Client: My target is an HMA domain-containing protein from Alphaproteobacteria, and my binder is a nanobody.

Target sequence: MTTFSIPEMSCGHCKAKIEDAVMDADEGAVIAFDMDAREVEIDSTLDTAALADAIKAAGYETRLKT

Starting design: QVQLQESGGGLVQPGGSLRLSCAASGFTLSEYLMYWVRQAPEKGLEWVSTITSRRNSTYYKDSVKGRFTVSRDNAKNTLYLQMNSLKPEDAAQYYCATISIRNGRSEEYRGQGTQVTVSS

Predicted starting complex, target first:
């Protein structure tokens, strides 16, 4: 379970792009969003670096949260 | 409050079709990533299909691609799984599910399941 802070994730359109990026990298991933906190939790077989790279490639900077 | 109720399972012959439904209450289904999983006797849960929030991007396990179609009806707050060309290996208890975060705590929601049986 990996949680990222994504300050630029401000709307449903951003949420959908991040969903697509993660799902394209790991089609079995489970994703949950907290849009008020601008955070995403991801359960994936990919490691933290690979998930961050996928989200960054979609155009969003990430910060790992604990 | 938040509930998911699966239905539409049954007994079919190989090559047959079934349409599963997942009625959601207590939340807006289109705002969440929704997925279908299944469990055969003495097997673990197996991921089947995912539909993303809002954009309706769909993803499928390789063994069901071209045979299964996930969709949703936002007006009815209901998720569907159309299963065509059913095989004996598709027989399982099928569940729809989502995960929500509230106050920094993630909660999984999953229904009771609906049984799909494929007889030879």
């Amino acid at each position: 379970m990996t949680t990222f802070s994504i300050p630029e994730m401000s709307c449903g359109h951003c949420k959908a792009k991040i969903e697509d990026a993660v799902m394209d990298a790991d089609e079995g991933a489970v994703i949950a969003f907290d849009m008020d906190a601008r955070e995403v939790e991801i359960d994936s077989t990919l490691d933290t670096a690979a998930l961050a790279d996928a989200i960054k490639a979609a155009g969003y900077e990430t910060r790992l949260k604990t | 409050q938040v509930q998911l109720q699966e239905s539409g399972g049954g007994l079919v012959q190989p090559g047959g079709s079934l349409r599963l439904s997942c009625a959601a209450s207590g939340f807006t289904l289109s705002e969440y990533l929704m997925y279908w999983v299944r469990q055969a006797p003495e097997k673990g849960l197996e991921w089947v299909s995912t539909i993303t929030s809002r954009r309706n991007s769909t993803y499928y396990k390789d063994s069901v691609k071209g045979r299964f179609t996930v969709s949703r009806d936002n007006a009815k707050n209901t998720l569907y799984l159309q299963m065509n060309s059913l095989k004996p290996e598709d027989a399982a208890q099928y569940y729809c599910a989502t995960i929500s975060i509230r106050n920094g705590r993630s909660e999984e929601y999953r229904g009771q399941g609906t049984q799909v049986t494929v007889s030879s």

How does the nanobody sit?

Consultant: The structures and binding effects here are all computed predictions, not measurements. Numbering runs sequentially along each chain, without an antibody scheme.

The binder's CDR2 lies along an acidic target helix, where Ser53, Ser57 and Tyr59 hydrogen-bond to target Glu19, Asp20 and Asp24 respectively, and Arg55 forms a salt bridge with target Asp20. In CDR1, Leu33 and Tyr35 cover the target's hydrophobic Met23, Val30 and Ile31. In CDR3, Ile99 and Ile101 rest on the target's strands around Ala32.

Client: For the first trial, would you expect Ser57Arg to loosen the binder's hold?

Consultant: No, it is predicted to tighten it. Serine hydrogen-bonds to target Asp20, whereas arginine lies against it and forms salt bridges with both Asp20 and Asp24. A long, positive side chain appears to suit this acidic patch. This becomes the working design, on which the next trial builds.

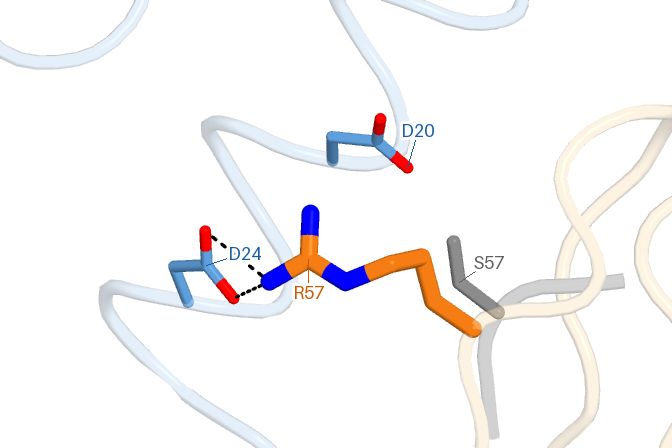
Ser57Arg beside target Asp20 and Asp24, with the old side chain gray, the new one orange and target residues blue. The close-ups each come from a single predicted structure, whose polar contacts are dashed; the description keeps to bonds found in a majority of the models.

Client: What verdict would you give Arg102Ser?

Consultant: Neutral; predicted binding is about flat. This CDR3 arginine has no steady target contact at this stage, and serine only grazes target Asp34. The working design keeps Arg102.

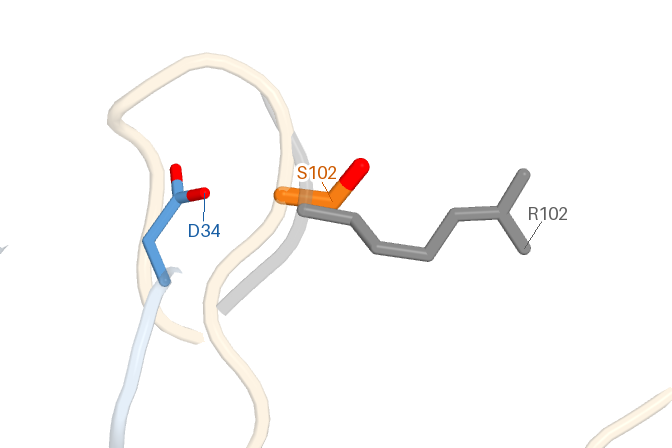
Arg102Ser near target Asp34.

Client: Does Ile101Tyr reduce how well the binder holds on?

Consultant: No, the modelled hold becomes much firmer. Isoleucine contacts target Ala32, Phe33, Asp34 and Glu41. Tyrosine gives up Phe33, including a backbone hydrogen bond, but reaches Thr3 and Glu39, hydrogen-bonding to the latter. Its broad ring probably covers the strands better. Nearby, binder Arg102 gains a salt bridge to target Asp36, and binder Asn103 a backbone hydrogen bond to target Asp34. The substitution is kept.

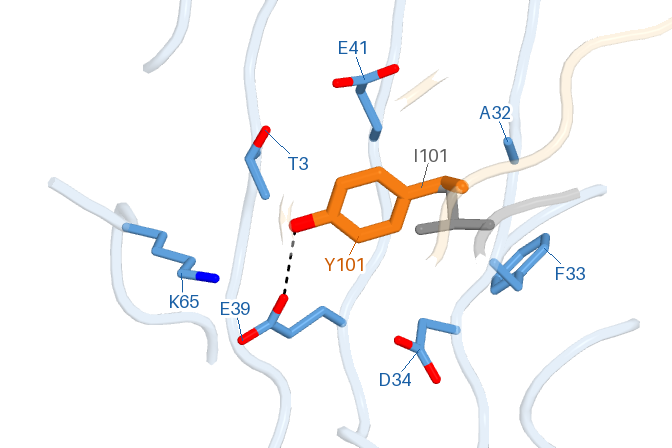
Ile101Tyr among target residues including Thr3, Ala32, Glu39 and Glu41.

Client: In what direction, if any, would Glu31Gln, Thr50Asp, Thr52Arg and Arg102Asn together move binding?

Consultant: Sharply downward in the prediction, with no reliable pose. In the working design, Glu31 pairs with target Lys15, the threonines touch target Met23 and Glu19, and Arg102 pairs with target Asp34 and Asp36. Removing salt bridges while crowding charges against the helix may be responsible, but no substitution can be singled out. None is kept.

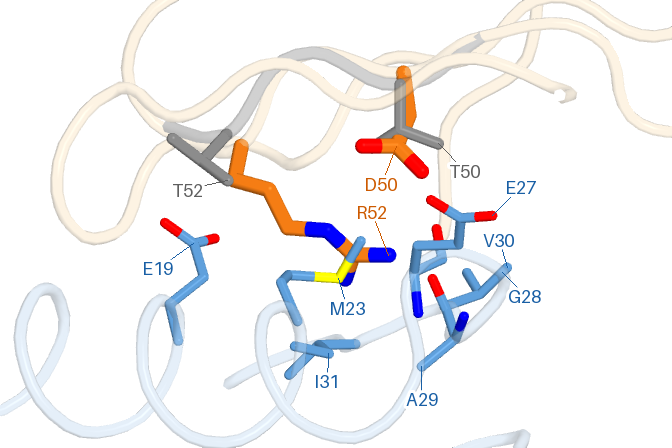
Thr52Arg and Thr50Asp laid onto the earlier pose, near target Glu19 and Met23.

Client: Would you expect Tyr32Asn, Asn56Gly, Tyr59Phe and Ile99Leu to loosen the hold?

Consultant: No, they are predicted to tighten it. Binder positions 32 and 56 have no steady contact before or after. Phe59 stays against target Met23 and Glu27 but loses the hydrogen bond to Asp24. Leu99 keeps target Val30 and Ala32 and adds Met1. Binder Arg55 also settles against target Asp20, while binder Leu33 leaves target Glu19 and Met23. The credit belongs to the group, and all four join the working design.

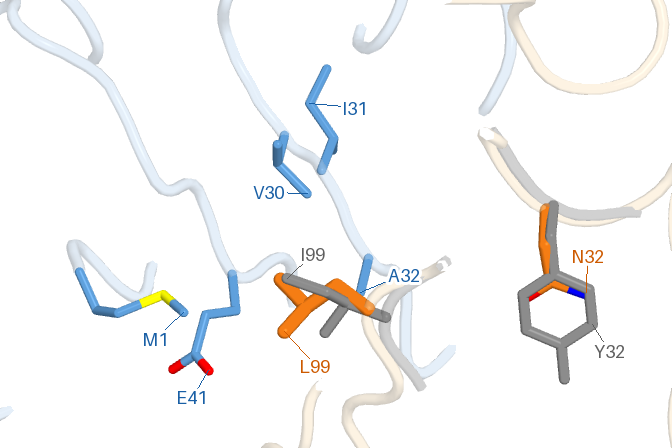
Ile99Leu and Tyr32Asn, with target residues including Met1, Val30 and Ala32.

Client: What is your verdict on Tyr101Ile?

Consultant: Strongly unfavourable; predicted binding falls a long way. Isoleucine regains target Phe33 but loses Thr3 and Glu39, and binder Asn103 loses its hydrogen bond to target Asp34. This supports the idea that the ring's reach matters. Tyr101 stays.

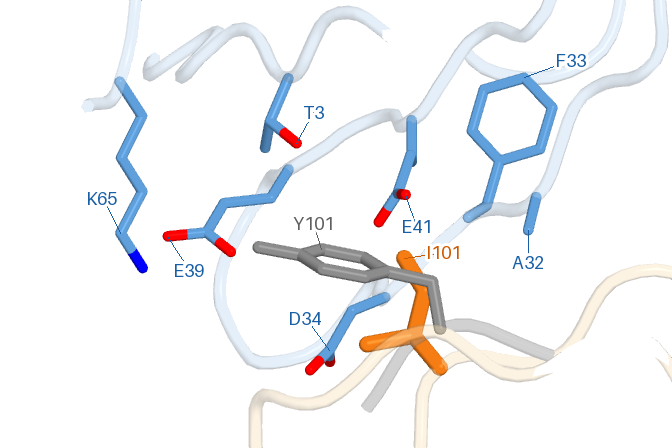
Tyr101Ile among target residues including Thr3, Phe33 and Glu39.

Client: Does Ser53Ala reduce the hold?

Consultant: Yes, the predicted hold is greatly reduced, and no dependable pose emerges. Serine hydrogen-bonds to target Glu19 through both backbone and side chain. Alanine lacks only the hydroxyl, which suggests that this group helps anchor CDR2. Ser53 stays.

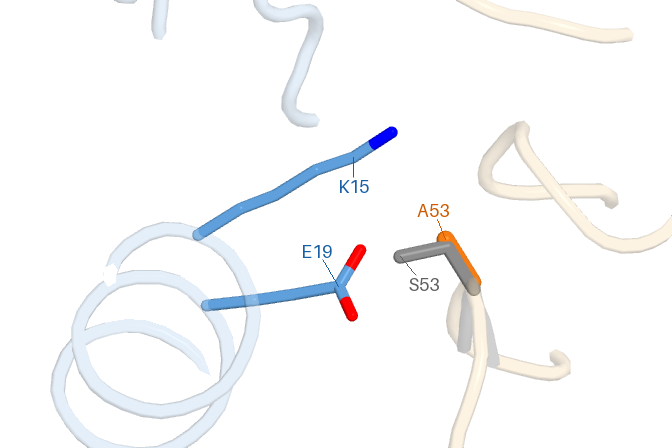
Ser53Ala laid onto the earlier pose, beside target Lys15 and Glu19.

Client: Which way, if any, would Ser53Lys move binding?

Consultant: Far downward, as modelled. The binder adopts a different pose, with lysine contacting target Asp24 instead of Glu19. A positive charge might seem apt beside glutamate, but the long chain probably cannot reproduce serine's close fit. It is not kept.

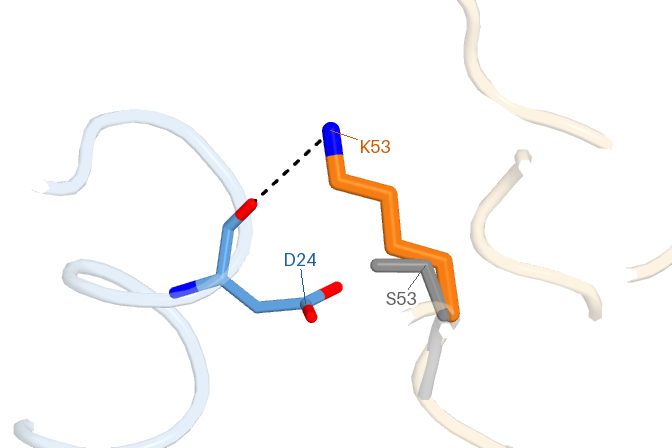
Ser53Lys near target Asp24, with the old binder laid onto the new pose.

Client: Would you expect Arg57Ser, Phe59Tyr, Ser100Arg and Tyr101Ile to loosen the hold?

Consultant: Yes, the computed hold loosens. Position 57 trades its salt bridges for a hydrogen bond to target Asp20, and position 101 loses target Thr3 and Glu39. Tyr59 regains its bond to target Asp24, while position 100 only brushes target Ala32 either way. The contacts don't explain why the drop is milder than with Tyr101Ile alone. The working design stands.

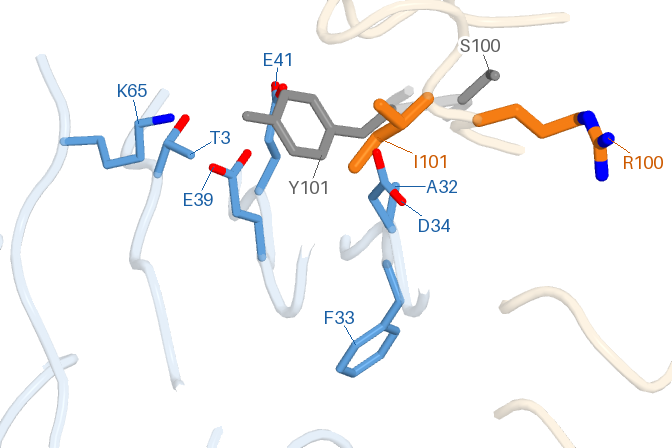
Tyr101Ile and Ser100Arg, with target residues including Thr3, Ala32 and Glu39.

Client: What verdict would you give Ser53Asp, Phe59Tyr, Leu99Val and Asn103Tyr?

Consultant: Very unfavourable; predicted binding drops steeply, and the binder cannot be placed with confidence. Aspartate would put a negative charge where serine bonds to target Glu19. That is a plausible cause, but the residues meeting target Met23, Val30 and Asp34 change too, so blame is uncertain. None is carried forward.

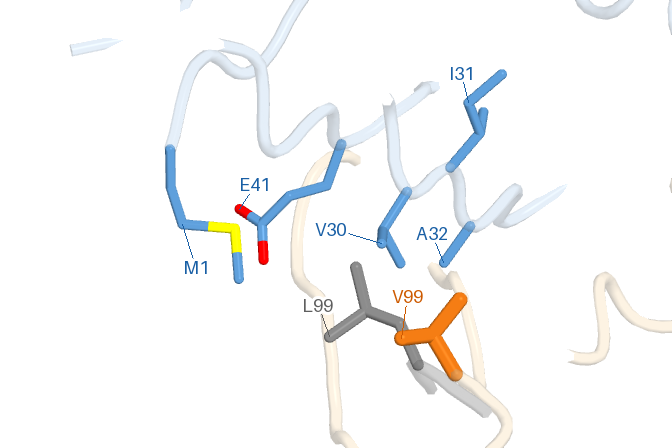
Leu99Val laid onto the earlier pose, near target Met1, Val30 and Ala32.

Client: Does Thr52Ala reduce how well the binder holds on?

Consultant: Yes, the modelled hold is reduced. Threonine rests against target Glu19, which alanine hardly reaches, and binder Arg55 loses its packing against target Ala16 and Asp20. Threonine may help seat the surrounding loop, and it stays.

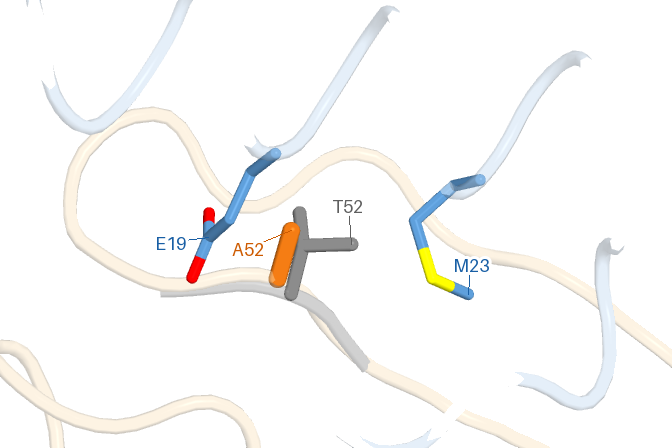
Thr52Ala beside target Glu19 and Met23.

Client: In what direction, if any, would Thr50Asp, Ser53Arg, Arg55Leu and Ser100Thr move binding?

Consultant: Steeply downward in the prediction, with a changed pose. Position 53 leaves target Glu19 for salt bridges with Asp20 and Asp24, and position 50 moves from near target Met23 to His13 and Ala16. Position 55 loses its salt bridge to target Asp20, and position 100 its faint touch on target Ala32. New salt bridges evidently need not make a better interface. The set is dropped.

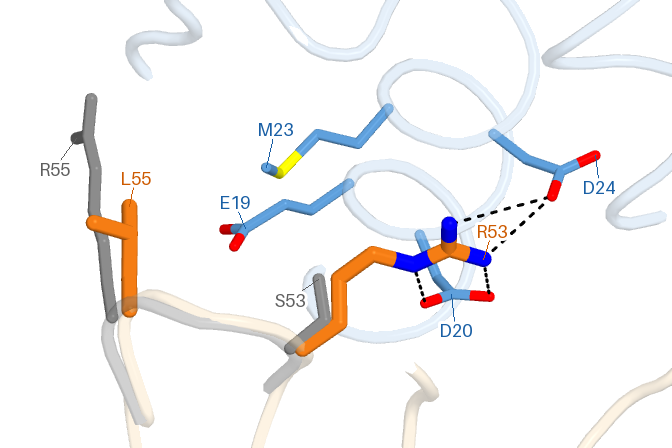
Ser53Arg and Arg55Leu near target Glu19, Asp20 and Asp24, with the old binder laid onto the new pose.

Client: Would you expect Tyr35Trp to loosen the hold?

Consultant: No, the predicted hold is essentially unchanged. Either ring sits on target Val30, while binder Leu33 shifts from target Val30 to Met23. The extra bulk seems tolerated without being useful, so Tyr35 stays.

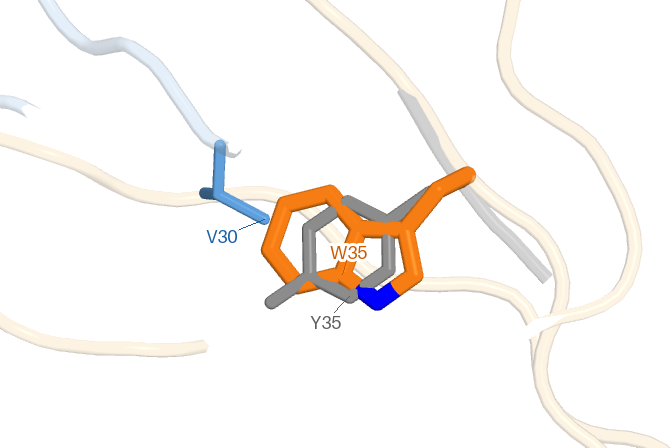
Tyr35Trp beside target Val30.

Client: What is your verdict on Arg57Asp?

Consultant: Strongly unfavourable; computed binding goes far down. The salt bridges to target Asp20 and Asp24 vanish, and a negative charge now sits close to Asp20. With serine also behind arginine here, charge complementarity is the likely explanation. Arg57 stays.

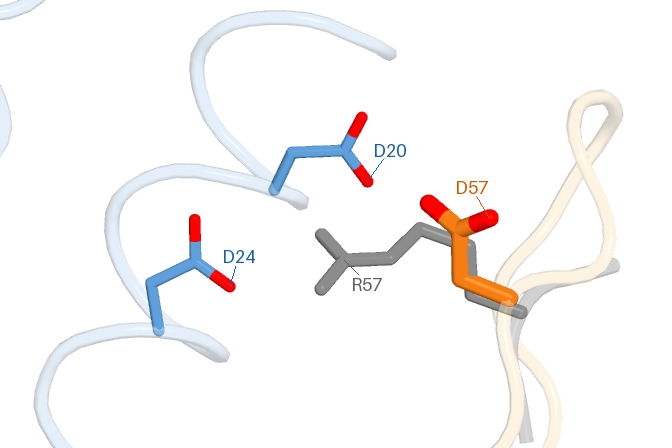
Arg57Asp beside target Asp20 and Asp24.

Client: Does Tyr101Phe reduce the hold?

Consultant: No, the modelled hold is about the same. Phenylalanine loses the hydrogen bond to target Glu39 but retains tyrosine's packing and adds target Phe33 and Val40. Set beside isoleucine, this suggests that the ring matters more than the hydroxyl. The working design keeps Tyr101.

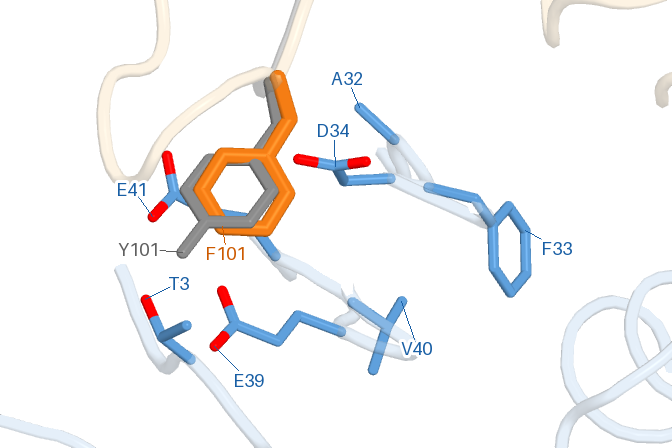
Tyr101Phe among target residues including Phe33, Glu39 and Val40.

Client: Which way, if any, would Glu31Leu, Thr52Lys, Ser100Met and Ser106Arg move binding?

Consultant: Far downward by prediction, leaving no trustworthy pose. Leucine cannot keep Glu31's salt bridge to target Lys15, and long side chains replace small ones beside target Glu19, Ala32 and Glu41, the last being binder Ser106's hydrogen-bond partner. Crowding is possible, but the effects cannot be separated. None is kept.

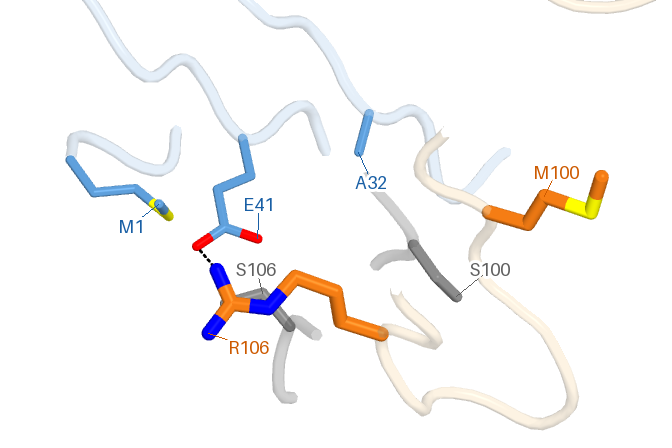
Ser106Arg and Ser100Met, with target Met1, Ala32 and Glu41.

Client: Would you expect Leu99Tyr to loosen the hold?

Consultant: Yes, it is predicted to loosen. Tyrosine keeps target Val30 and Ala32 but loses Met1. Hydrogen bonds appear elsewhere to the target backbone at Ile31 and Phe33, yet binder Glu31 loses its salt bridge and binder Thr52 its contact with target Glu19. The ring may nudge the binder away from the helix. Leu99 stays.

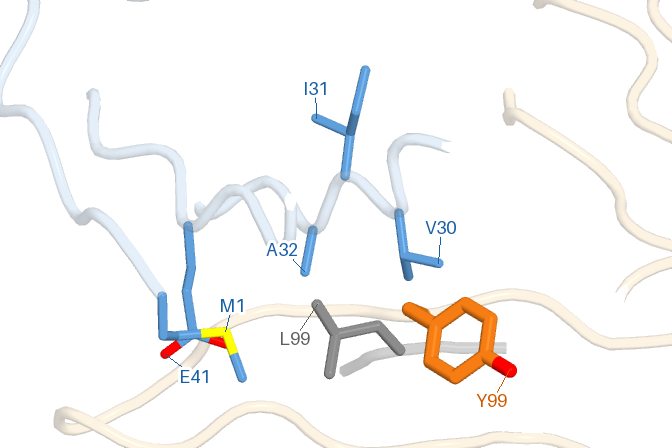
Leu99Tyr near target Met1, Val30 and Ala32.

Client: What verdict would you give Thr52Val?

Consultant: Very unfavourable; predicted binding falls sharply. The pose changes, with valine against target Asp20 instead of Glu19. Valine is about threonine's size, so the missing hydroxyl may matter, although the contacts don't explain why alanine costs less. Thr52 stays.

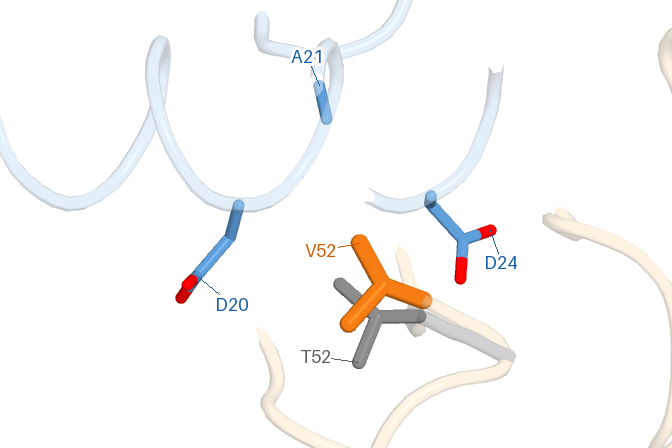
Thr52Val near target Asp20, Ala21 and Asp24, with the old binder laid onto the new pose.

Client: Which design comes out best overall?

Consultant: The one carrying Tyr32Asn, Asn56Gly, Ser57Arg, Tyr59Phe, Ile99Leu and Ile101Tyr. It is predicted to bind far better than the starting design, with a confidently modelled interface.

Final design: QVQLQESGGGLVQPGGSLRLSCAASGFTLSENLMYWVRQAPEKGLEWVSTITSRRGRTFYKDSVKGRFTVSRDNAKNTLYLQMNSLKPEDAAQYYCATLSYRNGRSEEYRGQGTQVTVSS

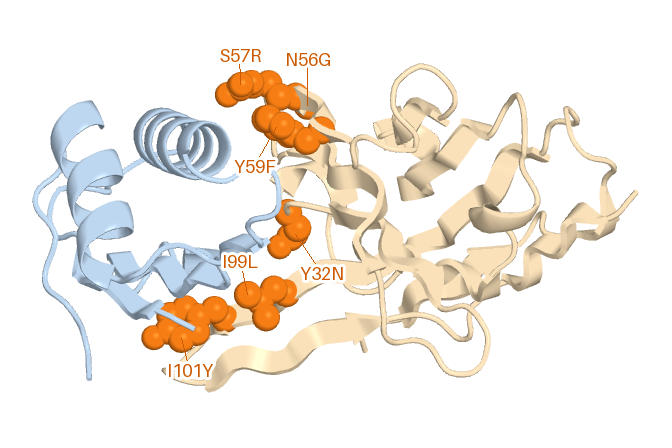
The whole final complex, with the target pale blue, the binder pale orange and side chains that differ from the start as orange spheres.

Client: So what does this target want from a binder?

Consultant: On the helix, the predictions favour arginine at binder position 57, facing target Asp20 and Asp24 alongside binder Arg55, and the small, hydroxyl-bearing Thr52 and Ser53 beside target Glu19. On the strands, they favour an aromatic ring at binder position 101, either tyrosine or phenylalanine. Near target Val30, they prefer leucine to tyrosine at binder position 99 and accept tyrosine or tryptophan at 35.

They argue against a negative charge at 57, isoleucine at 101, and removing the hydroxyl or adding length at 52 or 53. Although this face of the target is acidic, positive charge appears to help only where it fits without disturbing the pose.